# Swapping side chains on a nanobody against an HNH nuclease domain protein

The target is an HNH nuclease domain-containing protein from the Telluria group, possibly just one domain of it. The site lies on its surface loops and mixes charged and hydrophobic residues.

Target sequence: MYAAALSNYQKYLQALDSSRDAKPDEYGPHQKEVAKIEAESSGPFDPKGQEDARARVLREVVRRRGQQKFRKALIGAYDGRCAITGCSVIPLLEAAHITPYMGPETNAITNGLLLRADLHTLWDLGLIAVEPRTRTVWVSPEVSDPTYQGLSGASLMLPLDLAQWPSIAALEQQWSLAHTKPARG

Starting nanobody (VHH): QVKLEESGGGLVQAGGSLRLSCAASERLSRNSRMAWFRQAPGAEREFVAVIRWGSGSTYYADSVKGRFTISRDNAKVTVYLQMNNLKREDTAVYFCAVANGYDYPVDSASYDYWGQGTQVTVSS

Computed backbone of the complex, before any changes:
């Protein structure tokens, strides 16, 4: 379902030869080809060009590898626990961007929280947020379920390393989005 | 309720080493953090190092990073501070502190229980 357009990809670029056994989290043998493709992916869309389709697929591969690194970094920073609930069931934990993903630089640890999957969904919907000054959880009144309302007022479970704490500016931006009309929540 | 007892302080020449110990009187939860602070005469108490009891994650003040190592022994409920390459500015009373939770680890006000302190004196 998400492996779209690989056939359009193969004519122009050979940086990610699909016949090789390289995995998404390994960059070594294809670094030179990936750098070339990243440079080419800034071009305009060509609906007939397999080159454009390959650039799109390669951008998705780079994104997935960056997301894997981001998740691993957040698991380390948050000691493998949800920043809101303390849940330690790793398969249920997701790397949430505090502000939306806008490229690799938004994968900084300070723009991330390790969240249980259901809370990650509420975060992206603007139905849960963190007050930037107190770093306490806010749950939208529109979430009527008392299981989630009971999280309101809880302090974030933050890393010991202050350089890994959430960016105040990022928390402020998400706070503002959570308090706009459709996600007022 | 938690009692903390520091030991291992003393007089040492610059460039020397000391190892401080802090034993807690009761088991600590996995979410506990134990820290070392220090206070020189006439100065404010300053953060030195902290360890998360359950995970063993650590964090250090910049002034001691690379020279000091915090560690723990779960069975003895004891935290250690290995201090290497000591300098005259490291002269202080060193305090052990403990708290649960996730408040600012460098803020002395975030700690609930404190030891009485142990003197470290670094001579030239």
């Amino acid at each position: 379902m998400y492996a779209a357009a690989l056939s359009n990809y193969q004519k122009y670029l050979q940086a990610l030869d699909s016949s090789r056994d390289a995995k998404p989290d390994e960059y070594g043998p294809h670094q030179k080809e990936v750098a070339k493709i990243e440079a080419e992916s800034s071009g305009p869309f060509d609906p007939k060009g397999q080159e454009d389709a390959r650039a799109r697929v390669l951008r998705e591969v780079v994104r997935r590898r960056g997301q894997q690194k981001f998740r691993k970094a957040l698991i380390g920073a948050y000691d493998g626990r949800c920043a809101i609930t303390g849940c330690s069931v790793i398969p249920l934990l997701e790397a949430a961007h505090i502000t939306p993903y806008m490229g690799p630089e938004t994968n900084a640890i300070t723009n991330g929280l390790l969240l249980r999957a259901d809370l990650h969904t509420l975060w992206d919907l603007g139905l849960i947020a963190v007050e930037p000054r107190t770093r306490t959880v806010w749950v939208s009144p529109e979430v009527s379920d008392p299981t989630y309302q009971g999280l309101s007022g809880a302090s974030l479970m933050l890393p010991l390393d202050l350089a890994q704490w959430p960016s105040i500016a990022a928390l402020e931006q998400q706070w503002s989005l959570a308090h706009t009309k459709p996600a007022r929540g | 309720q938690v009692k903390l007892e520091e030991s291992g302080g003393g007089l040492v020449q610059a460039g020397g080493s000391l190892r401080l110990s802090c034993a807690a009187s009761e088991r600590l939860s996995r979410n506990s953090r134990m820290a070392w602070f220090r206070q020189a005469p006439g100065a404010e108490r300053e953060f030195v190092a902290v360890i998360r009891w359950g995970s063993g994650s650590t964090y250090y003040a910049d002034s001691v990073k690379g020279r000091f190592t915090i560690s723990r022994d779960n069975a003895k409920v004891t935290v250690y501070l290995q201090m290497n390459n000591l300098k005259r500015e490291d002269t202080a009373v060193y305090f052990c502190a403990v708290a649960n939770g996730y408040d600012y680890p460098v803020d002395s006000a975030s700690y609930d229980y404190w030891g009485q302190g142990t003197q470290v004196t670094v001579s030239s």

Numbering runs sequentially along each chain, without an antibody scheme. Structures and binding changes alike are computed predictions, not measurements. Every swap is on the binder, and each mutant is built on and compared with the current lead, the best design so far.

## 1. D103Y

The model says D103Y greatly weakens the interface. In CDR3, D103 only grazes target W165, yet with tyrosine the binder has no reliable placement. So faint a contact does not explain the drop.

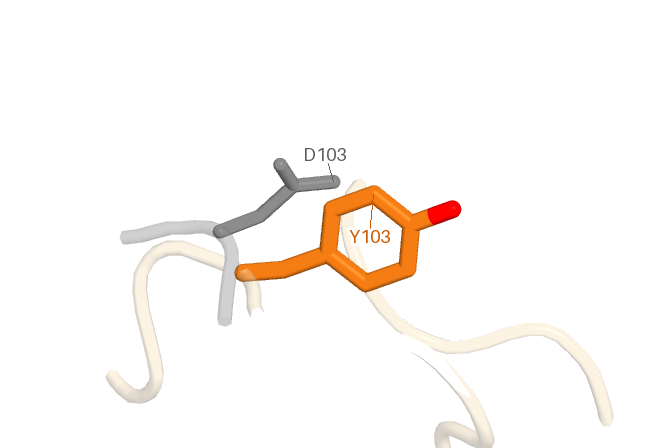
D103Y, with no target residue near enough to draw; close-ups show old side chains in gray, new ones in orange and target residues in blue. These views use one predicted model apiece and draw its polar contacts as dashes; the discussion ignores those that don't recur across predictions.

## 2. S57N

S57N is predicted to bind about as well as the current lead. This CDR2 position trades a hydrogen bond to target D79 for one to the target's G76 backbone, plausibly an even exchange. The swap is not kept.

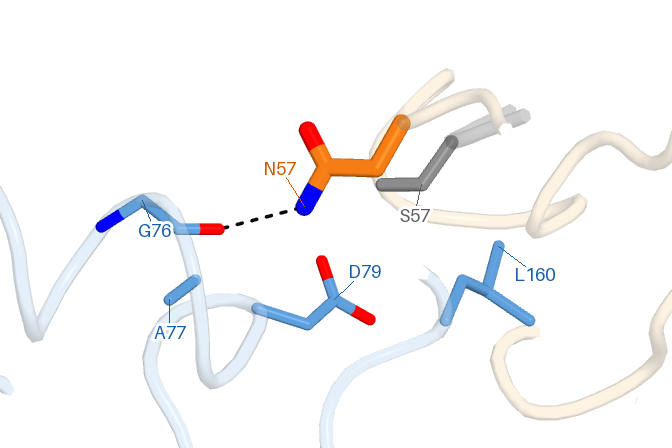
S57N with target G76, A77, D79 and L160.

## 3. S55R

The binder with S55R underperforms the current lead in the prediction. S55, in CDR2, rests against target D79 and hydrogen-bonds to it, while the arginine mutant's pose is uncertain. Arginine complements the charge but may be too long for a contact made at serine's reach.

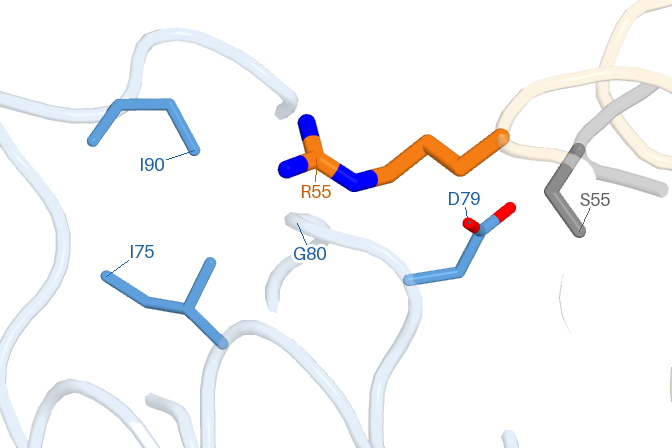
S55R with target I75, D79, G80 and I90.

## 4. S55R+S57K+Y102M

Predicted binding by S55R+S57K+Y102M trails the current lead by far, with no dependable pose. Both serines that bond to target D79 are gone, as is the CDR3 ring lying on target M157 and L158. S55R already hurts alone; the other swaps' shares are unknown.

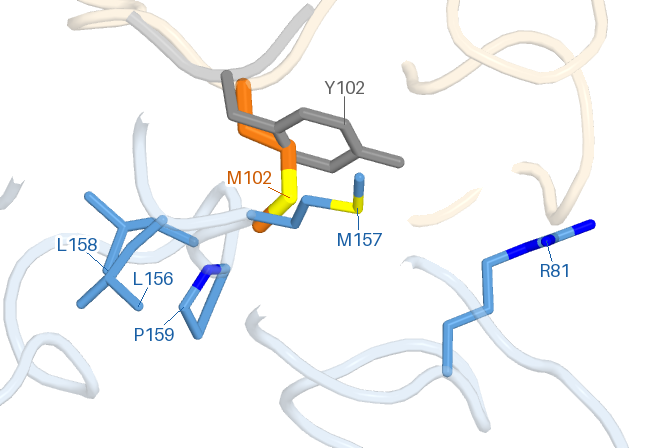
Y102M, laid onto the earlier design's pose, with target R81 and L156 through P159.

## 5. R30L+P105M

The model has R30L+P105M weakening the interface sharply and leaving the docking unresolved. Leucine removes a CDR1 positive charge from beside target R81, while methionine replaces a proline nestled against target L160 and L162. Losing proline's rigidity may unsettle CDR3, but either swap could be responsible.

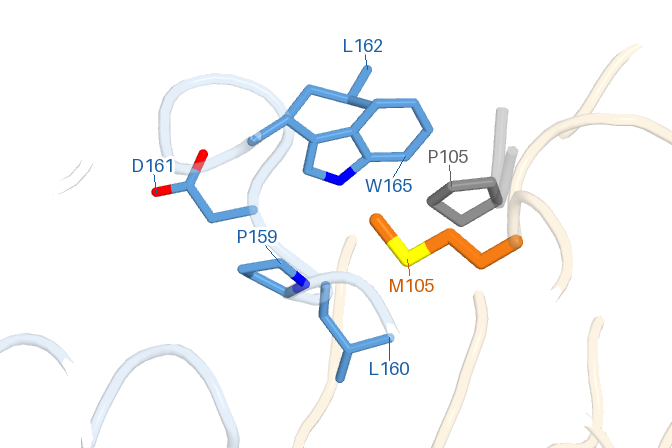
P105M with target P159, L160, D161, L162 and W165.

## 6. R30S+Y104D

R30S+Y104D is judged the better binder in the prediction and becomes the current lead. R30 presses against the like-charged target R81, whereas S30 makes no lasting contact. D104 still touches target L162 but gives up tyrosine's hydrogen bond to R135 and its contact with W165. Relief of charge repulsion is a plausible gain, though neither swap is tested alone.

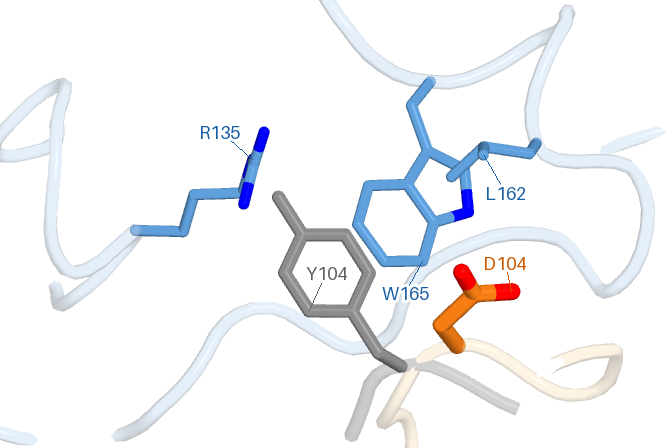
Y104D with target R135, L162 and W165.

## 7. R52L+T58P+D103P

The binder with R52L+T58P+D103P is predicted to fall far short of the current lead, and its placement is unclear. R52 in CDR2 lies against target L160, while T58 and D103 only brush the target's L160 and W165, respectively. Two new prolines could distort the loops, or the arginine may be missed.

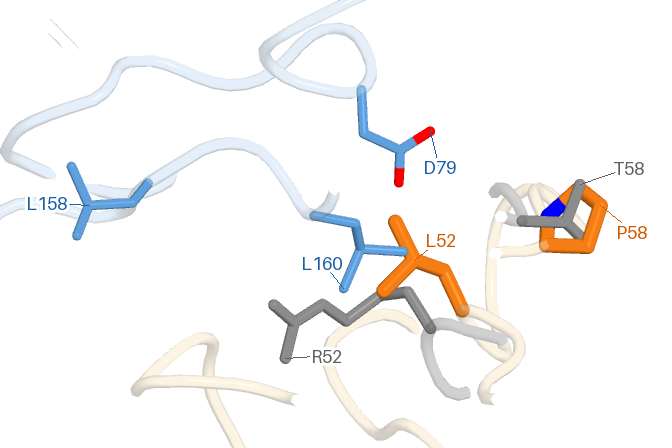
R52L and T58P with target D79, L158 and L160.

## 8. R33Q

Modelled binding by R33Q is far below the current lead's, with no trustworthy pose. R33 in CDR1 has no consistent target contact, so the contacts offer no explanation.

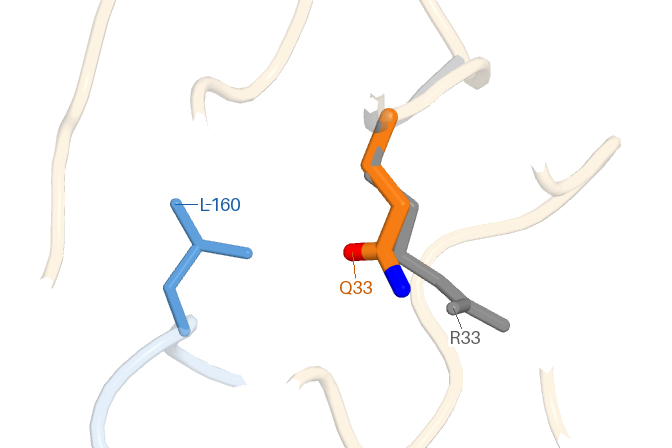
R33Q, laid onto the earlier design's pose, with target L160.

## 9. S57R+Y59W

The model says S57R+Y59W badly weakens the interface, and it cannot place the binder with confidence. In CDR2, S57 bonds to target D79 and Y59 covers target L160 and D161. Both replacements are larger, so crowding is a reasonable guess.

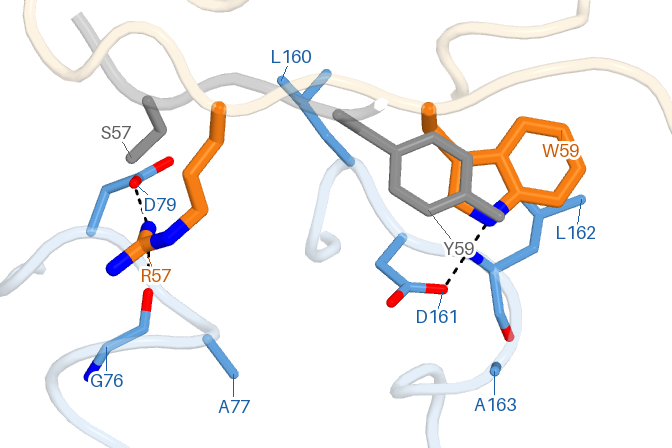
Y59W and S57R with target G76, A77, D79 and L160 through A163.

## 10. S57T+Y102F

S57T+Y102F is predicted to bind worse than the current lead. T57 keeps the hydrogen bond to target D79 and adds contact with L160. F102 stays on target M157 but loses L158. The missing tyrosine hydroxyl may matter, although threonine's branching could also contribute.

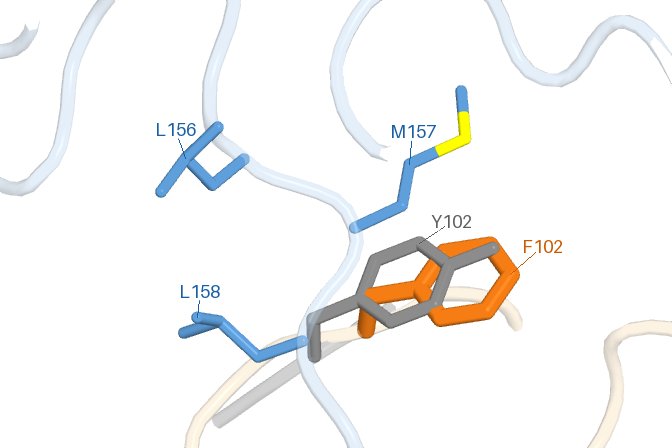
Y102F with target L156, M157 and L158.

## 11. D103Y

D103Y, now on the lead carrying S30 and D104, again underperforms by a wide predicted margin. The aspartate's glancing contact with target W165 gives way to an unresolved pose, and the cause stays unclear.

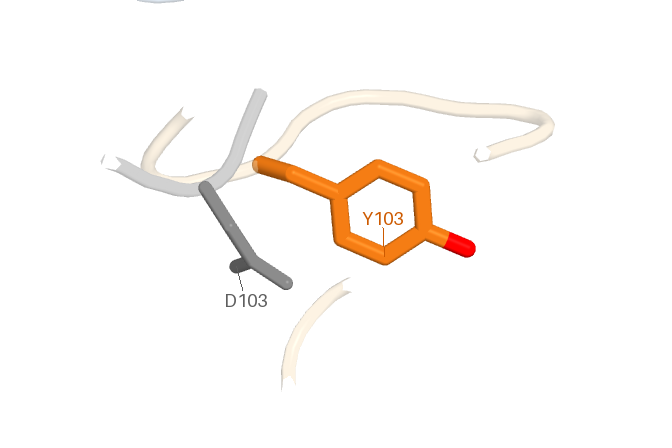
D103Y, with no target residue close enough to appear.

## 12. D103G+D104Y

Computed binding by D103G+D104Y lags far behind the current lead, with no settled docking. D103 skims target W165 and D104 touches L162. The starting design docks with Y104, so suspicion falls on glycine loosening CDR3, but the swaps are not separated.

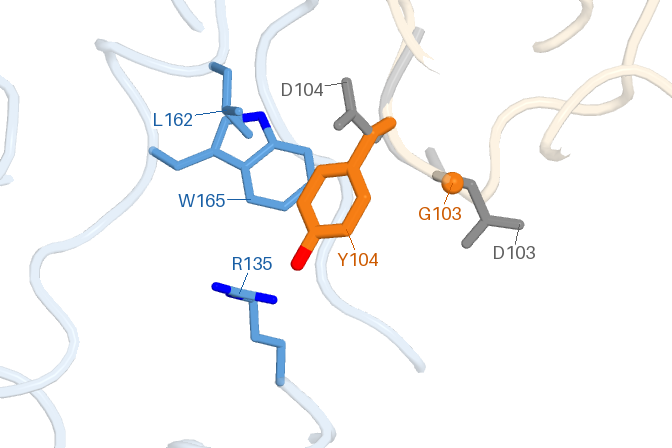
D104Y and D103G, laid onto the earlier design's pose, with target R135, L162 and W165.

## 13. S55Y+Y102W+D104F

The model has S55Y+Y102W+D104F weakening the interface severely. Larger aromatics replace the binder residues that meet target D79, M157 with L158, and L162, and no reliable pose emerges. The site may lack room for this much added bulk.

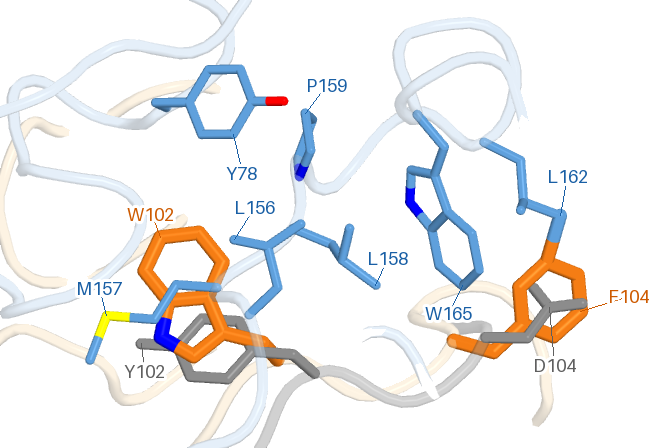
Y102W and D104F with target Y78, L156 through P159, L162 and W165.

## 14. S57N

On this background S57N is predicted to bind better, and it becomes the current lead. Unlike in mutant 2, the amide reaches the target's G76 backbone while keeping the hydrogen bond to D79, which may explain the difference.

Elsewhere, binder R33 gains contact with target L160, Y59 reaches L162, and Y102 hydrogen-bonds to R81. Binder S55 and Y102 lose their close packing with target D79 and L158, respectively.

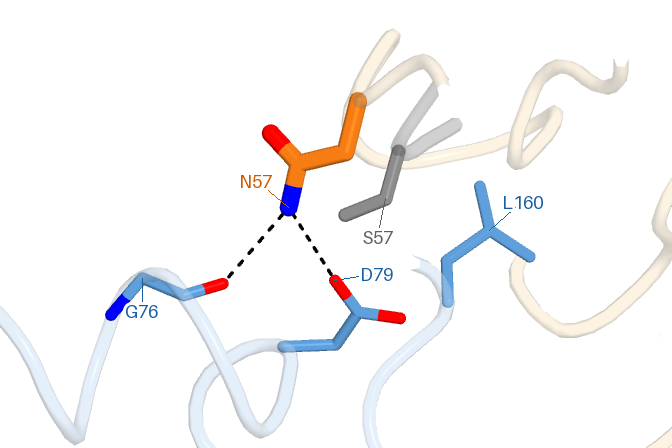
S57N with target G76, D79 and L160.

## 15. L28I+R33Q+D103Y

The binder with L28I+R33Q+D103Y is predicted to outbind the current lead and replaces it. CDR1 position 28 has no lasting contact before or after, and Q33 gives up arginine's contact with target L160. Y103 lies against target S155 and M157, where the aspartate held nothing.

The pose shifts. Binder N31 now hydrogen-bonds to target R81 and the G86 backbone, and the S30 backbone also bonds to R81. Binder V50 leaves target L160, N57 leaves G76, and Y59 leaves D161.

R33Q and D103Y each fare very poorly alone on earlier leads. The shifted pose may be what accommodates them, but no single swap can take the credit.

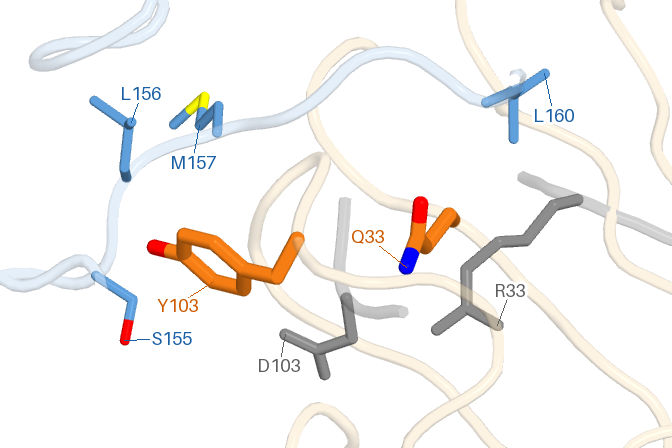
D103Y and R33Q with target S155, L156, M157 and L160.

## 16. R52K+N57G+Y102G

Predicted binding by R52K+N57G+Y102G drops far below the current lead's, and the pose is undetermined. In the lead, R52 forms a salt bridge with target D79, bonds to the L158 backbone and leans on L160. N57 also bonds to D79. Y102 lies across target D79, R81 and M157, and pairs backbone to backbone with L158. The glycines strip away two side chains and lysine lacks arginine's forked bonding group, probably dismantling this network.

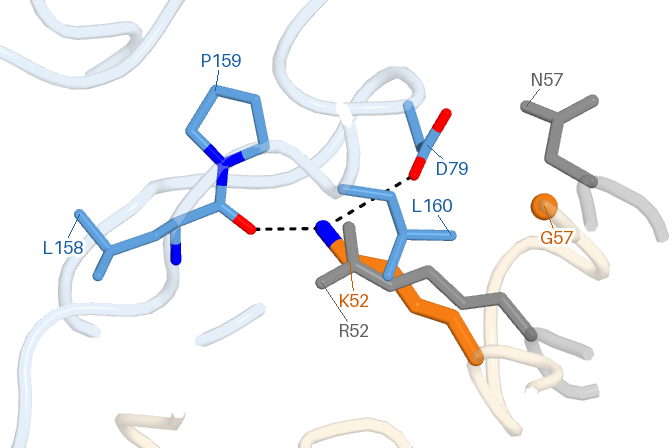
R52K and N57G with target D79, L158, P159 and L160.

## 17. S110N

The model says S110N weakens the interface greatly, leaving no credible docking. S110 in CDR3 has no persistent target contact, so any effect is perhaps indirect, through loop shape.

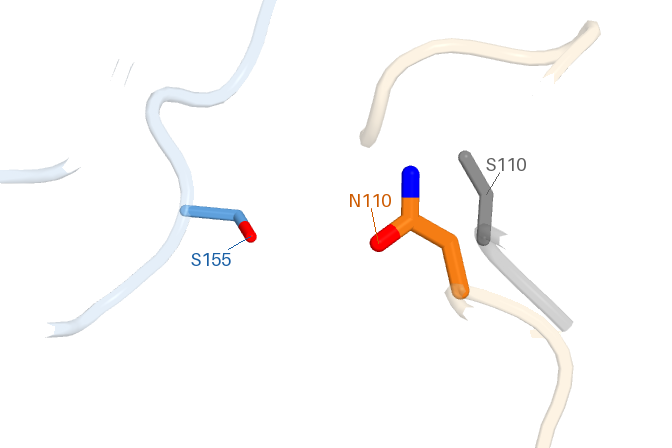
S110N with target S155.

## 18. Y59A

Y59A is predicted to bind better and becomes the current lead. Tyrosine and alanine both touch target L160, so the ring seems dispensable in this pose. A methyl group may let CDR2 sit more comfortably, though the contacts do not show why.

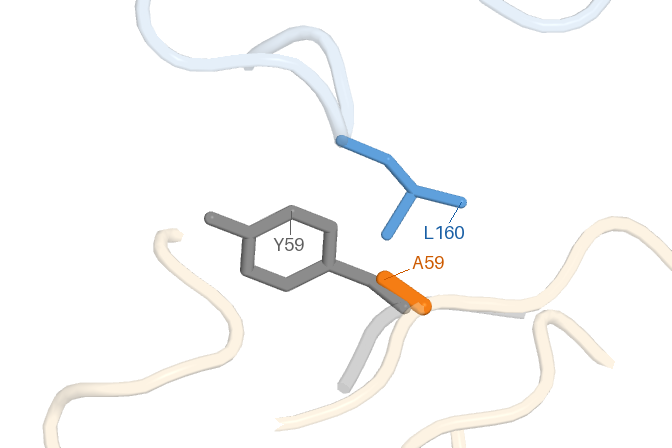
Y59A with target L160.

## The best design

The last mutant is the best overall, carrying L28I+R30S+R33Q+S57N+Y59A+D103Y+Y104D. It is predicted to bind far better than the start, with a confidently modelled interface.

Final sequence: QVKLEESGGGLVQAGGSLRLSCAASERISSNSQMAWFRQAPGAEREFVAVIRWGSGNTAYADSVKGRFTISRDNAKVTVYLQMNNLKREDTAVYFCAVANGYYDPVDSASYDYWGQGTQVTVSS

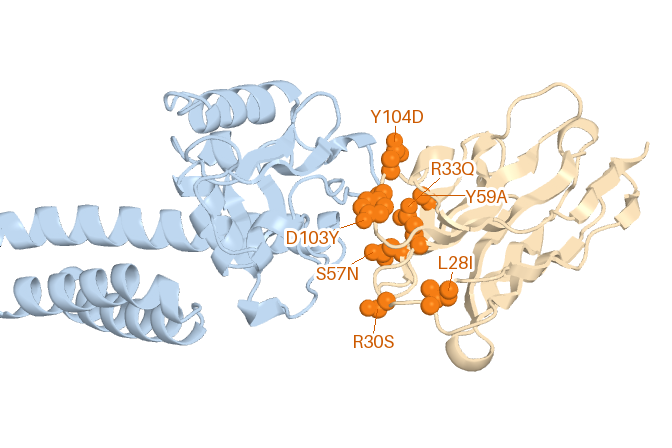
The final complex, target in pale blue and binder in pale orange, with side chains that differ from the start as orange spheres.

## What this target wants

The predictions favor a polar cluster around target D79: a salt bridge from binder R52 and short hydrogen-bond donors, S55 and N57. Beside target R81 they favor neutral polar residues, with binder S30 bonding through its backbone and N31 reaching both R81 and the G86 backbone.

Along the target's S155 to L160 stretch, they favor two tyrosines. Binder Y102 spans D79, R81 and M157, with hydrogen bonds to R81 and the L158 backbone. Y103 covers S155 through M157, but is favored only in the shifted pose that comes with I28 and Q33. Compact side chains complete the interface: binder A59 and P105 on target L160, and D104 against W165.

The predictions disfavor long basic residues at binder 55 and probably 57, even beside an aspartate. Arginine at 30, added aromatic bulk at 55, 59 or 102, and new glycines or prolines in the loops also look unfavorable, though that evidence comes from combined swaps. Even residues without steady contacts, such as S110, can matter, and a swap that fails on one lead may suit another.